Design review of a minibinder against a Marinifilum thioredoxin

The starting binder covered an exposed strand and its hydrophobic flank on the target, a thiol-disulfide isomerase/thioredoxin from Marinifilum. None of these binders was made or assayed, so every structure and binding effect is a prediction.

Target sequence: MKRITLFLLSFMAISFGALSQTKYYKEFGKSRIVDQTEYDQIKDVLLHKNKSKPNINVNLIVVEETRRNDSLVIVYKRQMVMNGGVKINLSGTEKVYEMVGKKFPNFVFRDLEGNACSSDSLLNAPLVLNFWFNGCRPCKREMPVLNQIKKEYEGKVRFVSITFNSADQVKKVLQDYPFDFYHLVEGKELIDQIGITAYPKTIVIDRNGIVRQVMDCVESMVSENGEVVLGKGDEIRKEIEKIL

Starting binder, 70 residues: MSELEKYIDPSFIDKNGDVVIDEPTLLKVVEKIAKHHPEYRERYELHKRFHEDSVEPLGQILLDFVKAQR

Computed backbone of the complex, before any changes:
Amino acid sequence: MKRITLFLLSFMAISFGALSQTKYYKEFGKSRIVDQTEYDQIKDVLLHKNKSKPNINVNLIVVEETRRNDSLVIVYKRQMVMNGGVKINLSGTEKVYEMVGKKFPNFVFRDLEGNACSSDSLLNAPLVLNFWFNGCRPCKREMPVLNQIKKEYEGKVRFVSITFNSADQVKKVLQDYPFDFYHLVEGKELIDQIGITAYPKTIVIDRNGIVRQVMDCVESMVSENGEVVLGKGDEIRKEIEKIL
Amino acid sequence: MSELEKYIDPSFIDKNGDVVIDEPTLLKVVEKIAKHHPEYRERYELHKRFHEDSVEPLGQILLDFVKAQR
Repeated sequence: MKRITLFLLSFMAISFGALSQTKYYKEFGKSRIVDQTEYDQIKDVLLHKNKSKPNINVNLIVVEETRRNDSLVIVYKRQMVMNGGVKINLSGTEKVYEMVGKKFPNFVFRDLEGNACSSDSLLNAPLVLNFWFNGCRPCKREMPVLNQIKKEYEGKVRFVSITFNSADQVKKVLQDYPFDFYHLVEGKELIDQIGITAYPKTIVIDRNGIVRQVMDCVESMVSENGEVVLGKGDEIRKEIEKIL
Repeated sequence: MSELEKYIDPSFIDKNGDVVIDEPTLLKVVEKIAKHHPEYRERYELHKRFHEDSVEPLGQILLDFVKAQR
């Protein structure tokens, strides 16, 4: 009994240590660093999608590995593999990034109280849009940072969120996750039109309604302890300063 | 001196003979193929005209061209 128990504990300790401490993942060209659990979920989604197209698969490939303190950061890309001898390394760039330098499209959505809000009332002054949804953990993680930025620029810049969720779904999230933006709901039509497929997204728009930058999320950093932590949003502040 | 080598740098061909290419290079290569090989021109122009988000049609043109050179 004692030998079996000691052997099992030793084996389990080695297995847990090796799996949990050494690897983080970052998509090339993105700001966010994810752990093994989320990386495996991304792979599972791709595996499911690949079953519907037997001659074309989208896979994840490693393109760079960097050591950050006591952690390994694995940089990956999506690769489209076409049976018969072509592989395309995808840029990972969503259609929404093509909007930089273009006028933001018009929209009308309702706020949490059911009042209609037109883009005509928003696109005439400096504007920060944030796109999110109620199941988005990285969206919720960055909300404290976004709230701090809003507080710093209150009166100079408008801060508006857009989600495809209903008002009731948003109100439920706000009970646990303070998010001090002006909230517009049921915005799926716009999200699809501008080509957002991953969340969060932050869009910085100048007083003429021109998109000046599209960003994925508040930057992740690897701490001195080798752990992933959230930055302070300095890239967002930099882009806000350009539109004042 | 194959016809393929006029469009594809040999460094894009991996050890298995597969063409490995990024999106910006794919666009340039397929544009050049369509310019000099009329059989692909209409498919290329349809892709440009409809402003499709997926590079899959361009990849298919390249795949068909590669196969035709074997």

Binder Val19 and Ile21 formed backbone hydrogen bonds with target Gly85, Lys87 and Asn89, while binder Asp14 and Asp18 made salt bridges to the same lysine. The binder's second and fourth helices together covered target Met80, Met82, Val86 and Ile88. Each mutant was built from and compared with the parent, meaning the best design up to that point.

The binder bearing aspartate 53 to glutamine and leucine 62 to aspartate was predicted to stick to the target far worse than the parent. Binder Asp53 had only grazed target Lys95, whereas Leu62, in the fourth helix, had rested on target Val86. The mutant could not be placed reliably. A charge against that hydrophobic surface was a likely cause, although the two mutations were not separated.

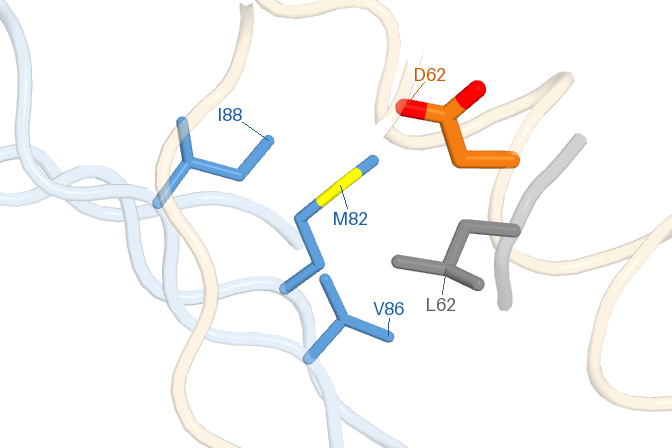
Leucine 62 to aspartate on the parent's pose, with the old side chain gray, the new one orange, and target Met82, Val86 and Ile88 blue. Here and below, any dashes link polar atoms that lie close in one sampled model; the text counts only contacts that most of the models share.

The binder with isoleucine 21 to leucine was a comparable predicted hit to the parent, which was retained. This strand position kept its backbone bonds to target Lys87 and Asn89. Its packing on target Ile88 disappeared, as did the backbone bond from binder Glu23 to target Asn89, apparently at little cost.

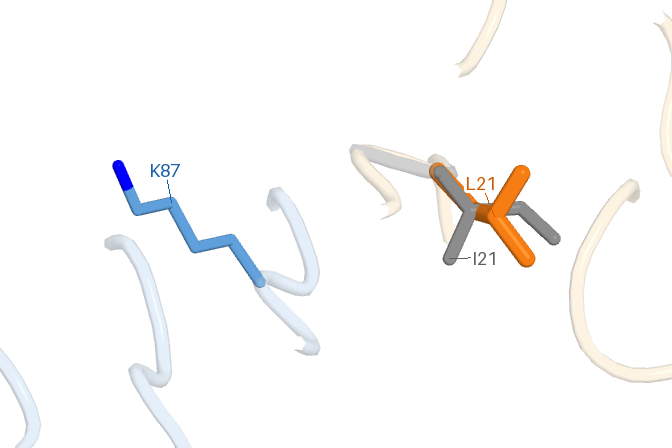
Isoleucine 21 to leucine beside target Lys87.

Changing leucine 26 to isoleucine together with leucine 63 to tyrosine was computed to be unfavorable. In the second helix, Ile26 still met target Ile88. In the fourth, Tyr63 kept target Gly85 and Val86 and exchanged Gly84 for Asn83, while binder Gln60 left target Met82. The larger ring may have disturbed the fit, but either mutation could have been responsible.

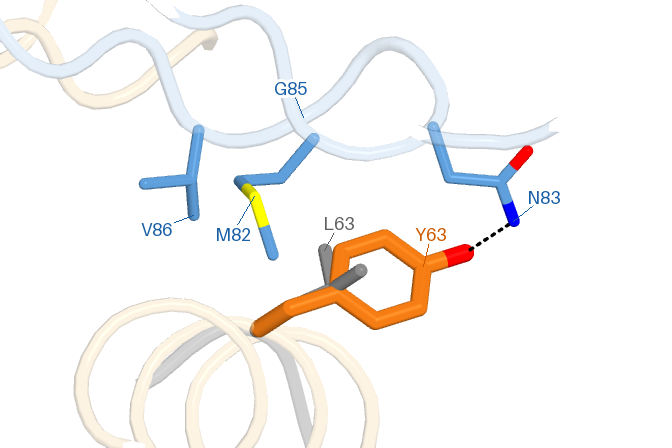
Leucine 63 to tyrosine near target Met82, Asn83, Gly85 and Val86.

Upon mutation of aspartate 18 to arginine and aspartate 22 to valine, the complex was predicted to form far less readily, and no dependable pose emerged. In the loops flanking the binder's strand, Asp18 had paired with target Lys87 and Asp22 had just brushed target Asn89. Arginine would put like charges together, which offered a plausible but unisolated explanation.

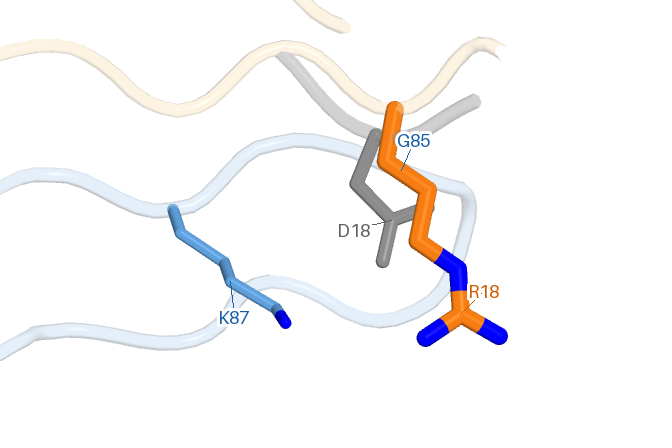
Aspartate 18 to arginine on the parent's pose, with target Gly85 and Lys87.

Aspartate 18 to glutamine with valine 20 to phenylalanine probably impaired binding, according to the prediction. On the binder's strand, Phe20 reached beyond target Lys87 to Gln79 and Asn89. However, the salt bridges from binder positions 14 and 18 both vanished, and binder Ile21 stopped packing on target Ile88. The broader aromatic contact seemed not to repay those losses.

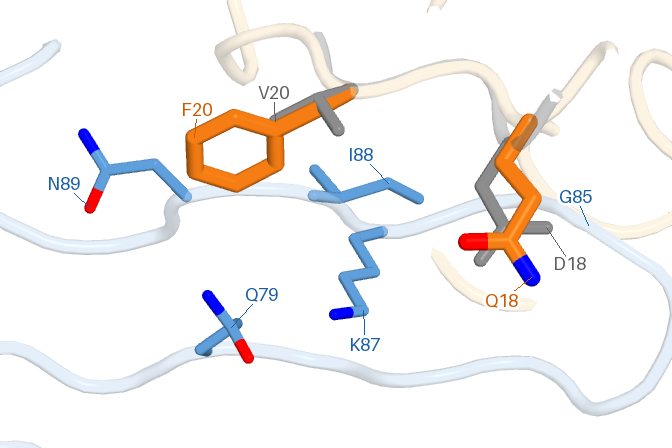
Valine 20 to phenylalanine and aspartate 18 to glutamine, with target Gln79, Gly85, Lys87 and Asn89.

The mutant bearing valine 19 to glutamate was expected to hold the target far more weakly than the parent. Binder Val19 had paired through its backbone with target Gly85 and Lys87, and the mutant had no trustworthy placement. Valine favors strand geometry more than glutamate does, so its side chain may have mattered by keeping the backbone in shape for pairing.

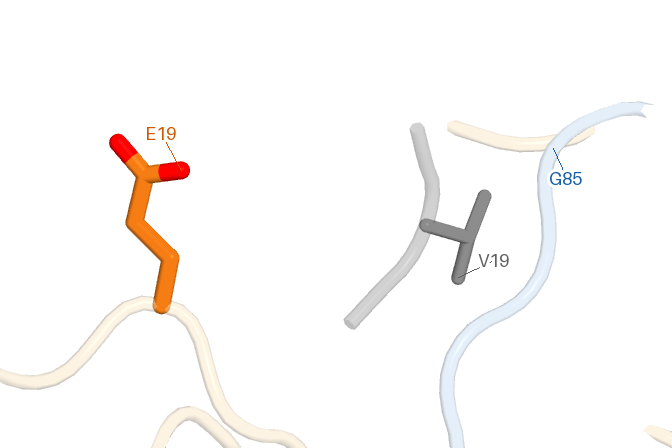
Valine 19 to glutamate on the parent's pose, beside target Gly85.

With leucine 26 to tyrosine and arginine 70 to lysine, the binder was a weaker predicted hit than the parent. Binder Tyr26 kept target Ile88 and added Met80, and binder Leu63 gained target Met82. Against that, the terminal lysine lacked the arginine's hydrogen bond to the backbone of target Gly84, and binder Asp14 lost its salt bridge. The cost could not be assigned to either mutation alone.

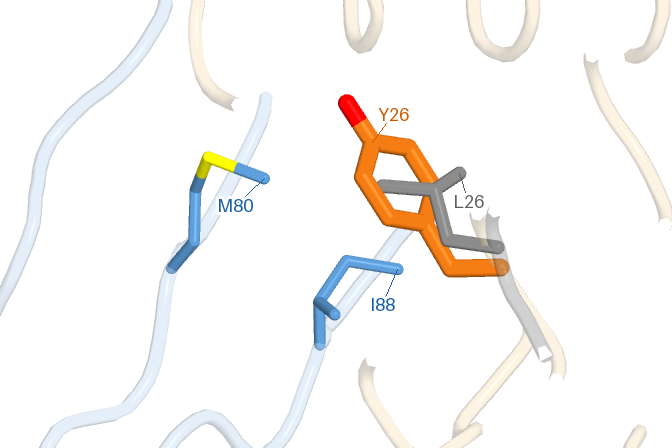
Leucine 26 to tyrosine against target Met80 and Ile88.

The pairing of aspartate 22 to serine with glutamine 60 to aspartate was modelled as unfavorable. Binder position 22 still skimmed target Asn89, and position 60 still lay on target Met82, so the contacts did not explain the result. Aspartate's poor fit to helices, or its charge beside a methionine, might have contributed.

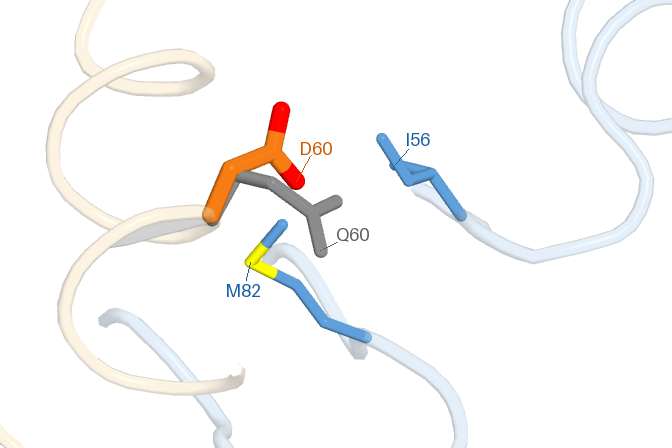
Glutamine 60 to aspartate near target Ile56 and Met82.

After leucine 63 to glutamine, the modelled complex formed about as readily, and the parent stayed. Binder Gln63 still touched target Gly84 and Val86, trading contact with Gly85 for a hydrogen bond to the Gly84 backbone. This helix position appeared to accept a polar group where exposed target backbone offered it a partner.

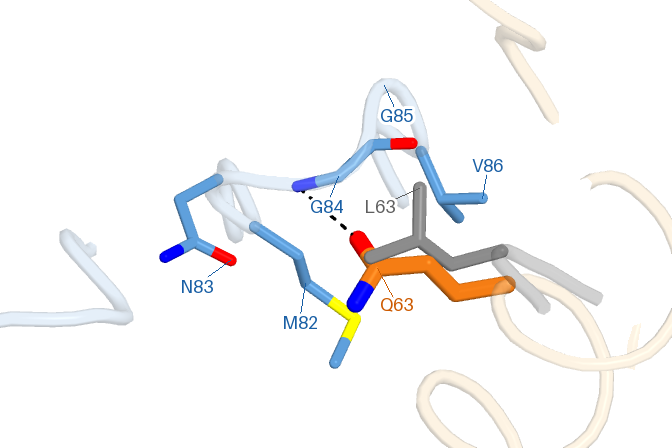
Leucine 63 to glutamine alongside target Met82 through Val86.

Glutamate 23 to proline with arginine 49 to tyrosine was predicted to improve binding greatly, and this mutant became the parent. Binder Glu23 had hydrogen-bonded to target Asn89 and Ser91; Pro23 instead leaned on target Ile88 and Thr93 from the start of the second helix, a place that often suits proline. In a binder loop, Arg49 had made no lasting contact, but Tyr49 settled against target Phe133 and Phe164. Neighboring binder Phe50 gained target Ala198 and a backbone bond to Tyr199, and binder Asp22 reached target Thr93. Engaging this second, aromatic patch plausibly helped, though each mutation's share was unknown.

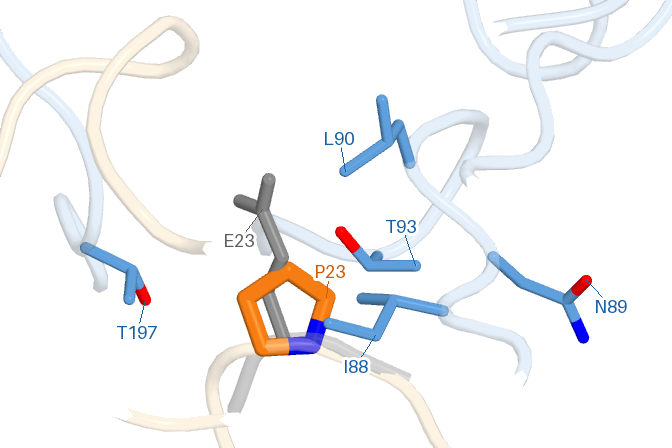
Glutamate 23 to proline among target Ile88, Asn89, Leu90, Thr93 and Thr197.

The binder bearing phenylalanine 50 to leucine was predicted to stick better than the parent and replaced it. Both loop residues lay against target Thr197 and Ala198 and made the backbone bond to Tyr199. The unchanged contacts left the gain unexplained, although a smaller hydrophobic side chain may have fitted more comfortably.

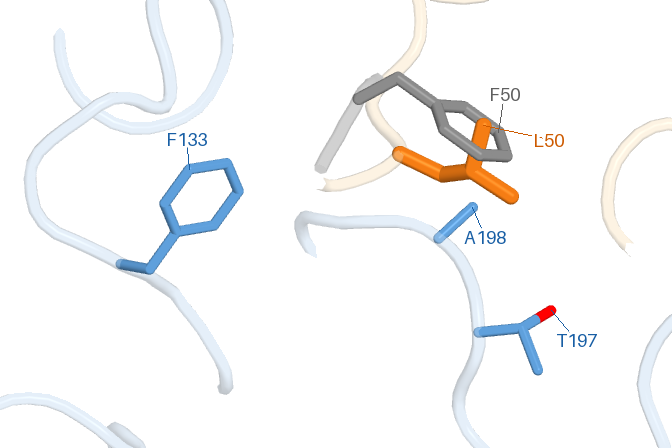
Phenylalanine 50 to leucine beside target Phe133, Thr197 and Ala198.

The mutant with aspartate 18 to glutamine and tyrosine 49 to arginine was a far weaker computed hit than the parent. Binder Gln18 hydrogen-bonded to target Lys87, but both salt bridges to that lysine were gone. Binder Arg49 let go of target Phe133 and Phe164, and binder Leu50 came off target Thr197 and Ala198. Damage to both patches at once probably accounted for the size of the drop.

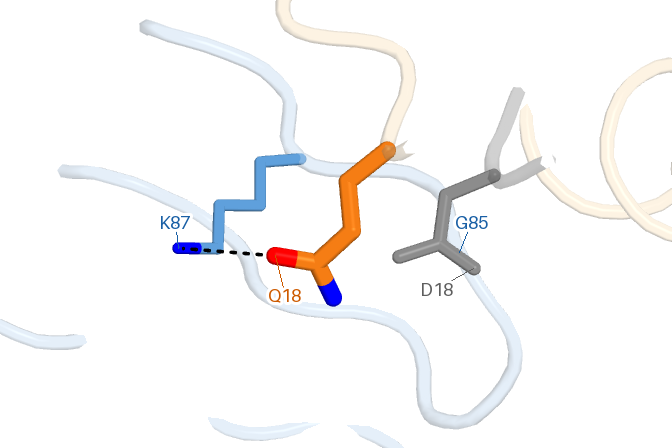
Aspartate 18 to glutamine with target Gly85 and Lys87.

Leucine 62 to glutamine was strongly unfavorable in the prediction. The leucine had covered target Val86, and without it no convincing bound arrangement was found. Even a neutral polar replacement was thus costly on its own. Along with the earlier aspartate mutant, this suggested a need for a hydrophobic side chain here, for the interface or for the binder's fold.

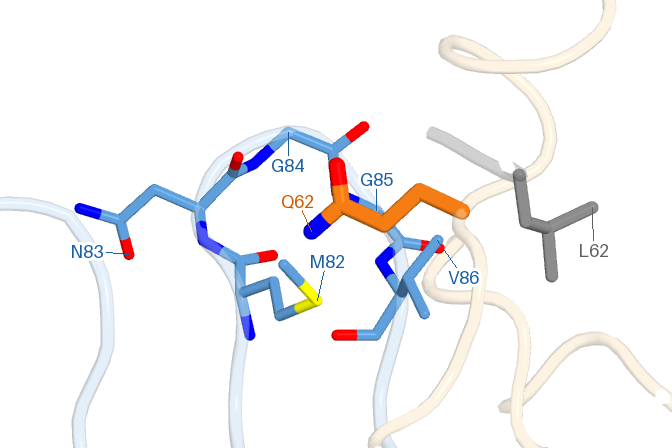
Leucine 62 to glutamine on the parent's pose, alongside target Met82 through Val86.

Upon mutation of valine 55 to isoleucine and glutamate 56 to alanine, the complex was predicted to form more readily, and both were carried forward. In the fourth helix, Ile55 extended its predecessor's contact with target Ile88 to Met80 and Leu90. Binder Ala56 kept target Met80 but gave up Ile56 and a salt bridge to Lys53, while binder Arg70 lost its bond to target Gly84. Fuller hydrophobic packing may have outweighed these losses, though neither mutation was tried alone.

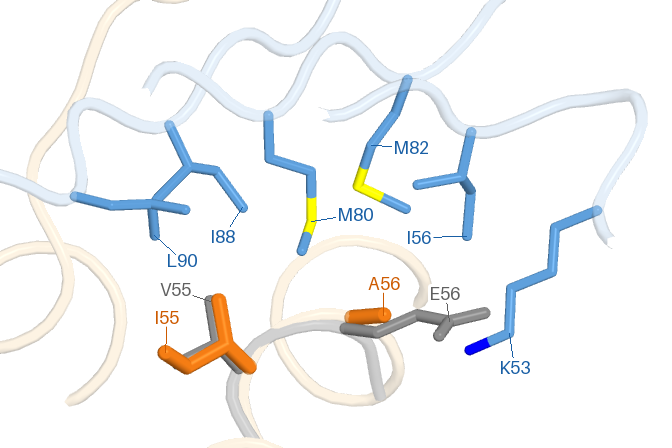
Valine 55 to isoleucine and glutamate 56 to alanine, with target Lys53, Ile56, Met80, Ile88 and Leu90.

Leucine 50 to tyrosine with arginine 70 to methionine was expected to impair binding. Binder Tyr50 kept the leucine's contacts and added a hydrogen bond to target Thr197, while Met70 lost an already marginal touch on target Gly84. Nearby, binder His51 left target Phe133, and binder Glu52 and Asp53 left target Pro138. That glutamate approached the like charge of target Asp216, although the aspartate found a salt bridge to target Lys49. The bulkier ring may have displaced the loop, consistent with the earlier preference for leucine over phenylalanine.

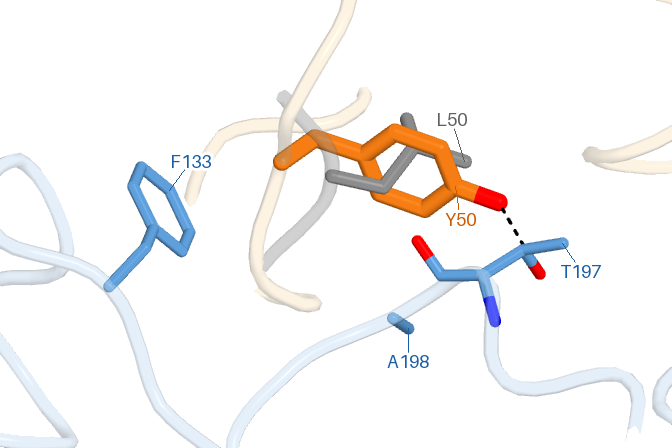
Leucine 50 to tyrosine beside target Phe133, Thr197 and Ala198.

The binder bearing valine 20 to threonine and proline 24 to isoleucine was predicted to stick about as well as the parent and was not adopted. Binder Thr20 still lay on target Lys87. In the second helix, Ile24 kept target Thr93 and added Thr197, and binder Pro23 gained target Leu90. These gains perhaps offset losing both Lys87 salt bridges and the contact of binder Asp22 with target Thr93.

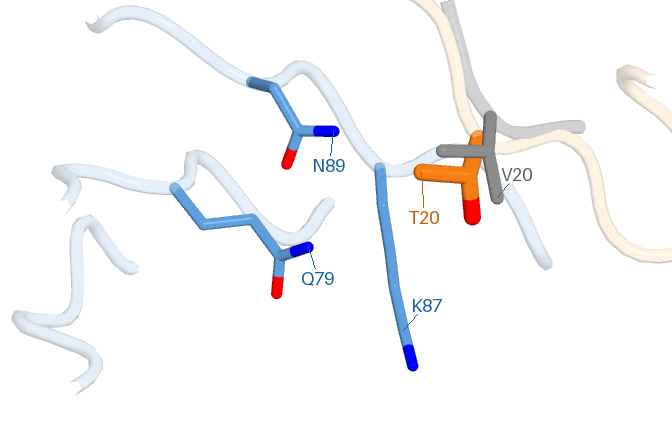
Valine 20 to threonine near target Gln79, Lys87 and Asn89.

With glycine 59 to threonine, the binder was a weaker modelled hit than the parent. The glycine, in the fourth helix, had lain just within reach of target Met82, Val86 and Ile88. Threonine pressed on the first two, and binder Ile21 gained the third, but binder Leu26 and Ala56 lost target Ile88 and Met80, respectively. The added side chain probably acted as a wedge.

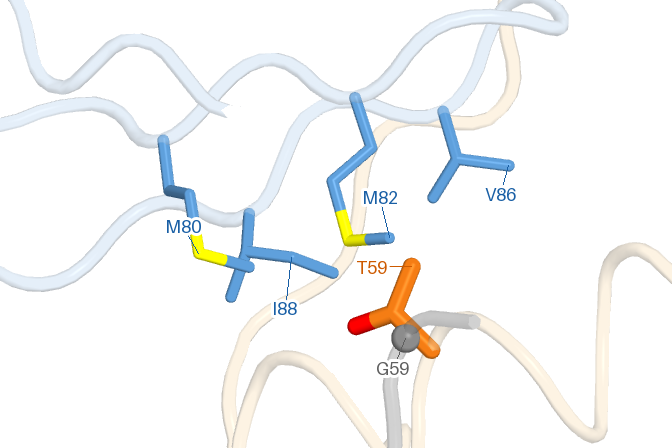
Glycine 59 to threonine among target Met80, Met82, Val86 and Ile88.

Proline 23 to glutamine with histidine 51 to tyrosine was computed to be unfavorable. Binder Gln23 restored the backbone bond to target Asn89 and kept Thr93, but lost Ile88. In the loop, Tyr51 met target Phe133, Cys136 and Pro138 as histidine had, while binder Asp53 slipped off that proline. Either the lost packing at position 23 or crowding by the larger ring could have been the cause.

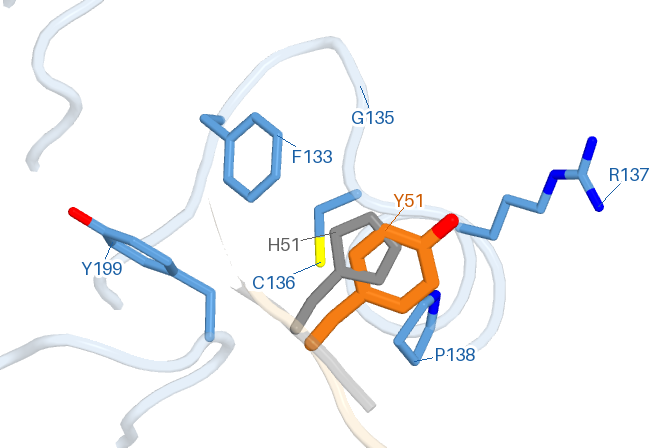
Histidine 51 to tyrosine near target Phe133, Cys136, Pro138 and Tyr199.

The best design overall carried glutamate 23 to proline, arginine 49 to tyrosine, phenylalanine 50 to leucine, valine 55 to isoleucine and glutamate 56 to alanine. It was predicted to bind far better than the starting binder, with a confidently modelled interface.

Final binder: MSELEKYIDPSFIDKNGDVVIDPPTLLKVVEKIAKHHPEYRERYELHKYLHEDSIAPLGQILLDFVKAQR

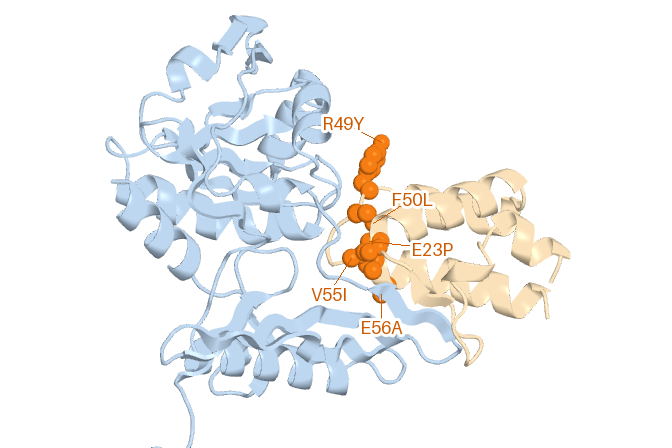
The whole final complex, with the target pale blue, the binder pale orange, and side chains that differ from the start as orange spheres.

Taken together, the predictions favored a binder that held both the exposed strand and the aromatic patch. At the strand, binder Val19 and Ile21 supplied backbone pairing, with leucine tolerated at 21. Binder Asp14 and Asp18 complemented target Lys87, although one mutant lost both bridges without a net penalty. Over the hydrophobic flank, the favored binder residues were Pro23, Leu26, Ile55 with Ala56, a compact Gly59 and especially Leu62, while position 63 accepted leucine or glutamine.

At the aromatic patch, the predictions favored binder Tyr49 against target Phe133 and Phe164, a medium-sized hydrophobic Leu50 against target Thr197 and Ala198, and binder His51 through Asp53 around target Pro138, with the aspartate bridging to target Arg141. Single mutations argued against glutamate at binder position 19, glutamine at 62, threonine at 59 and phenylalanine at 50. Paired mutations argued more tentatively against removing the acid at 18, restoring arginine at 49, placing aspartate at 60, or introducing tyrosine at 26, 50, 51 or 63. Added bulk was generally a poor trade when neighboring residues lost their packing.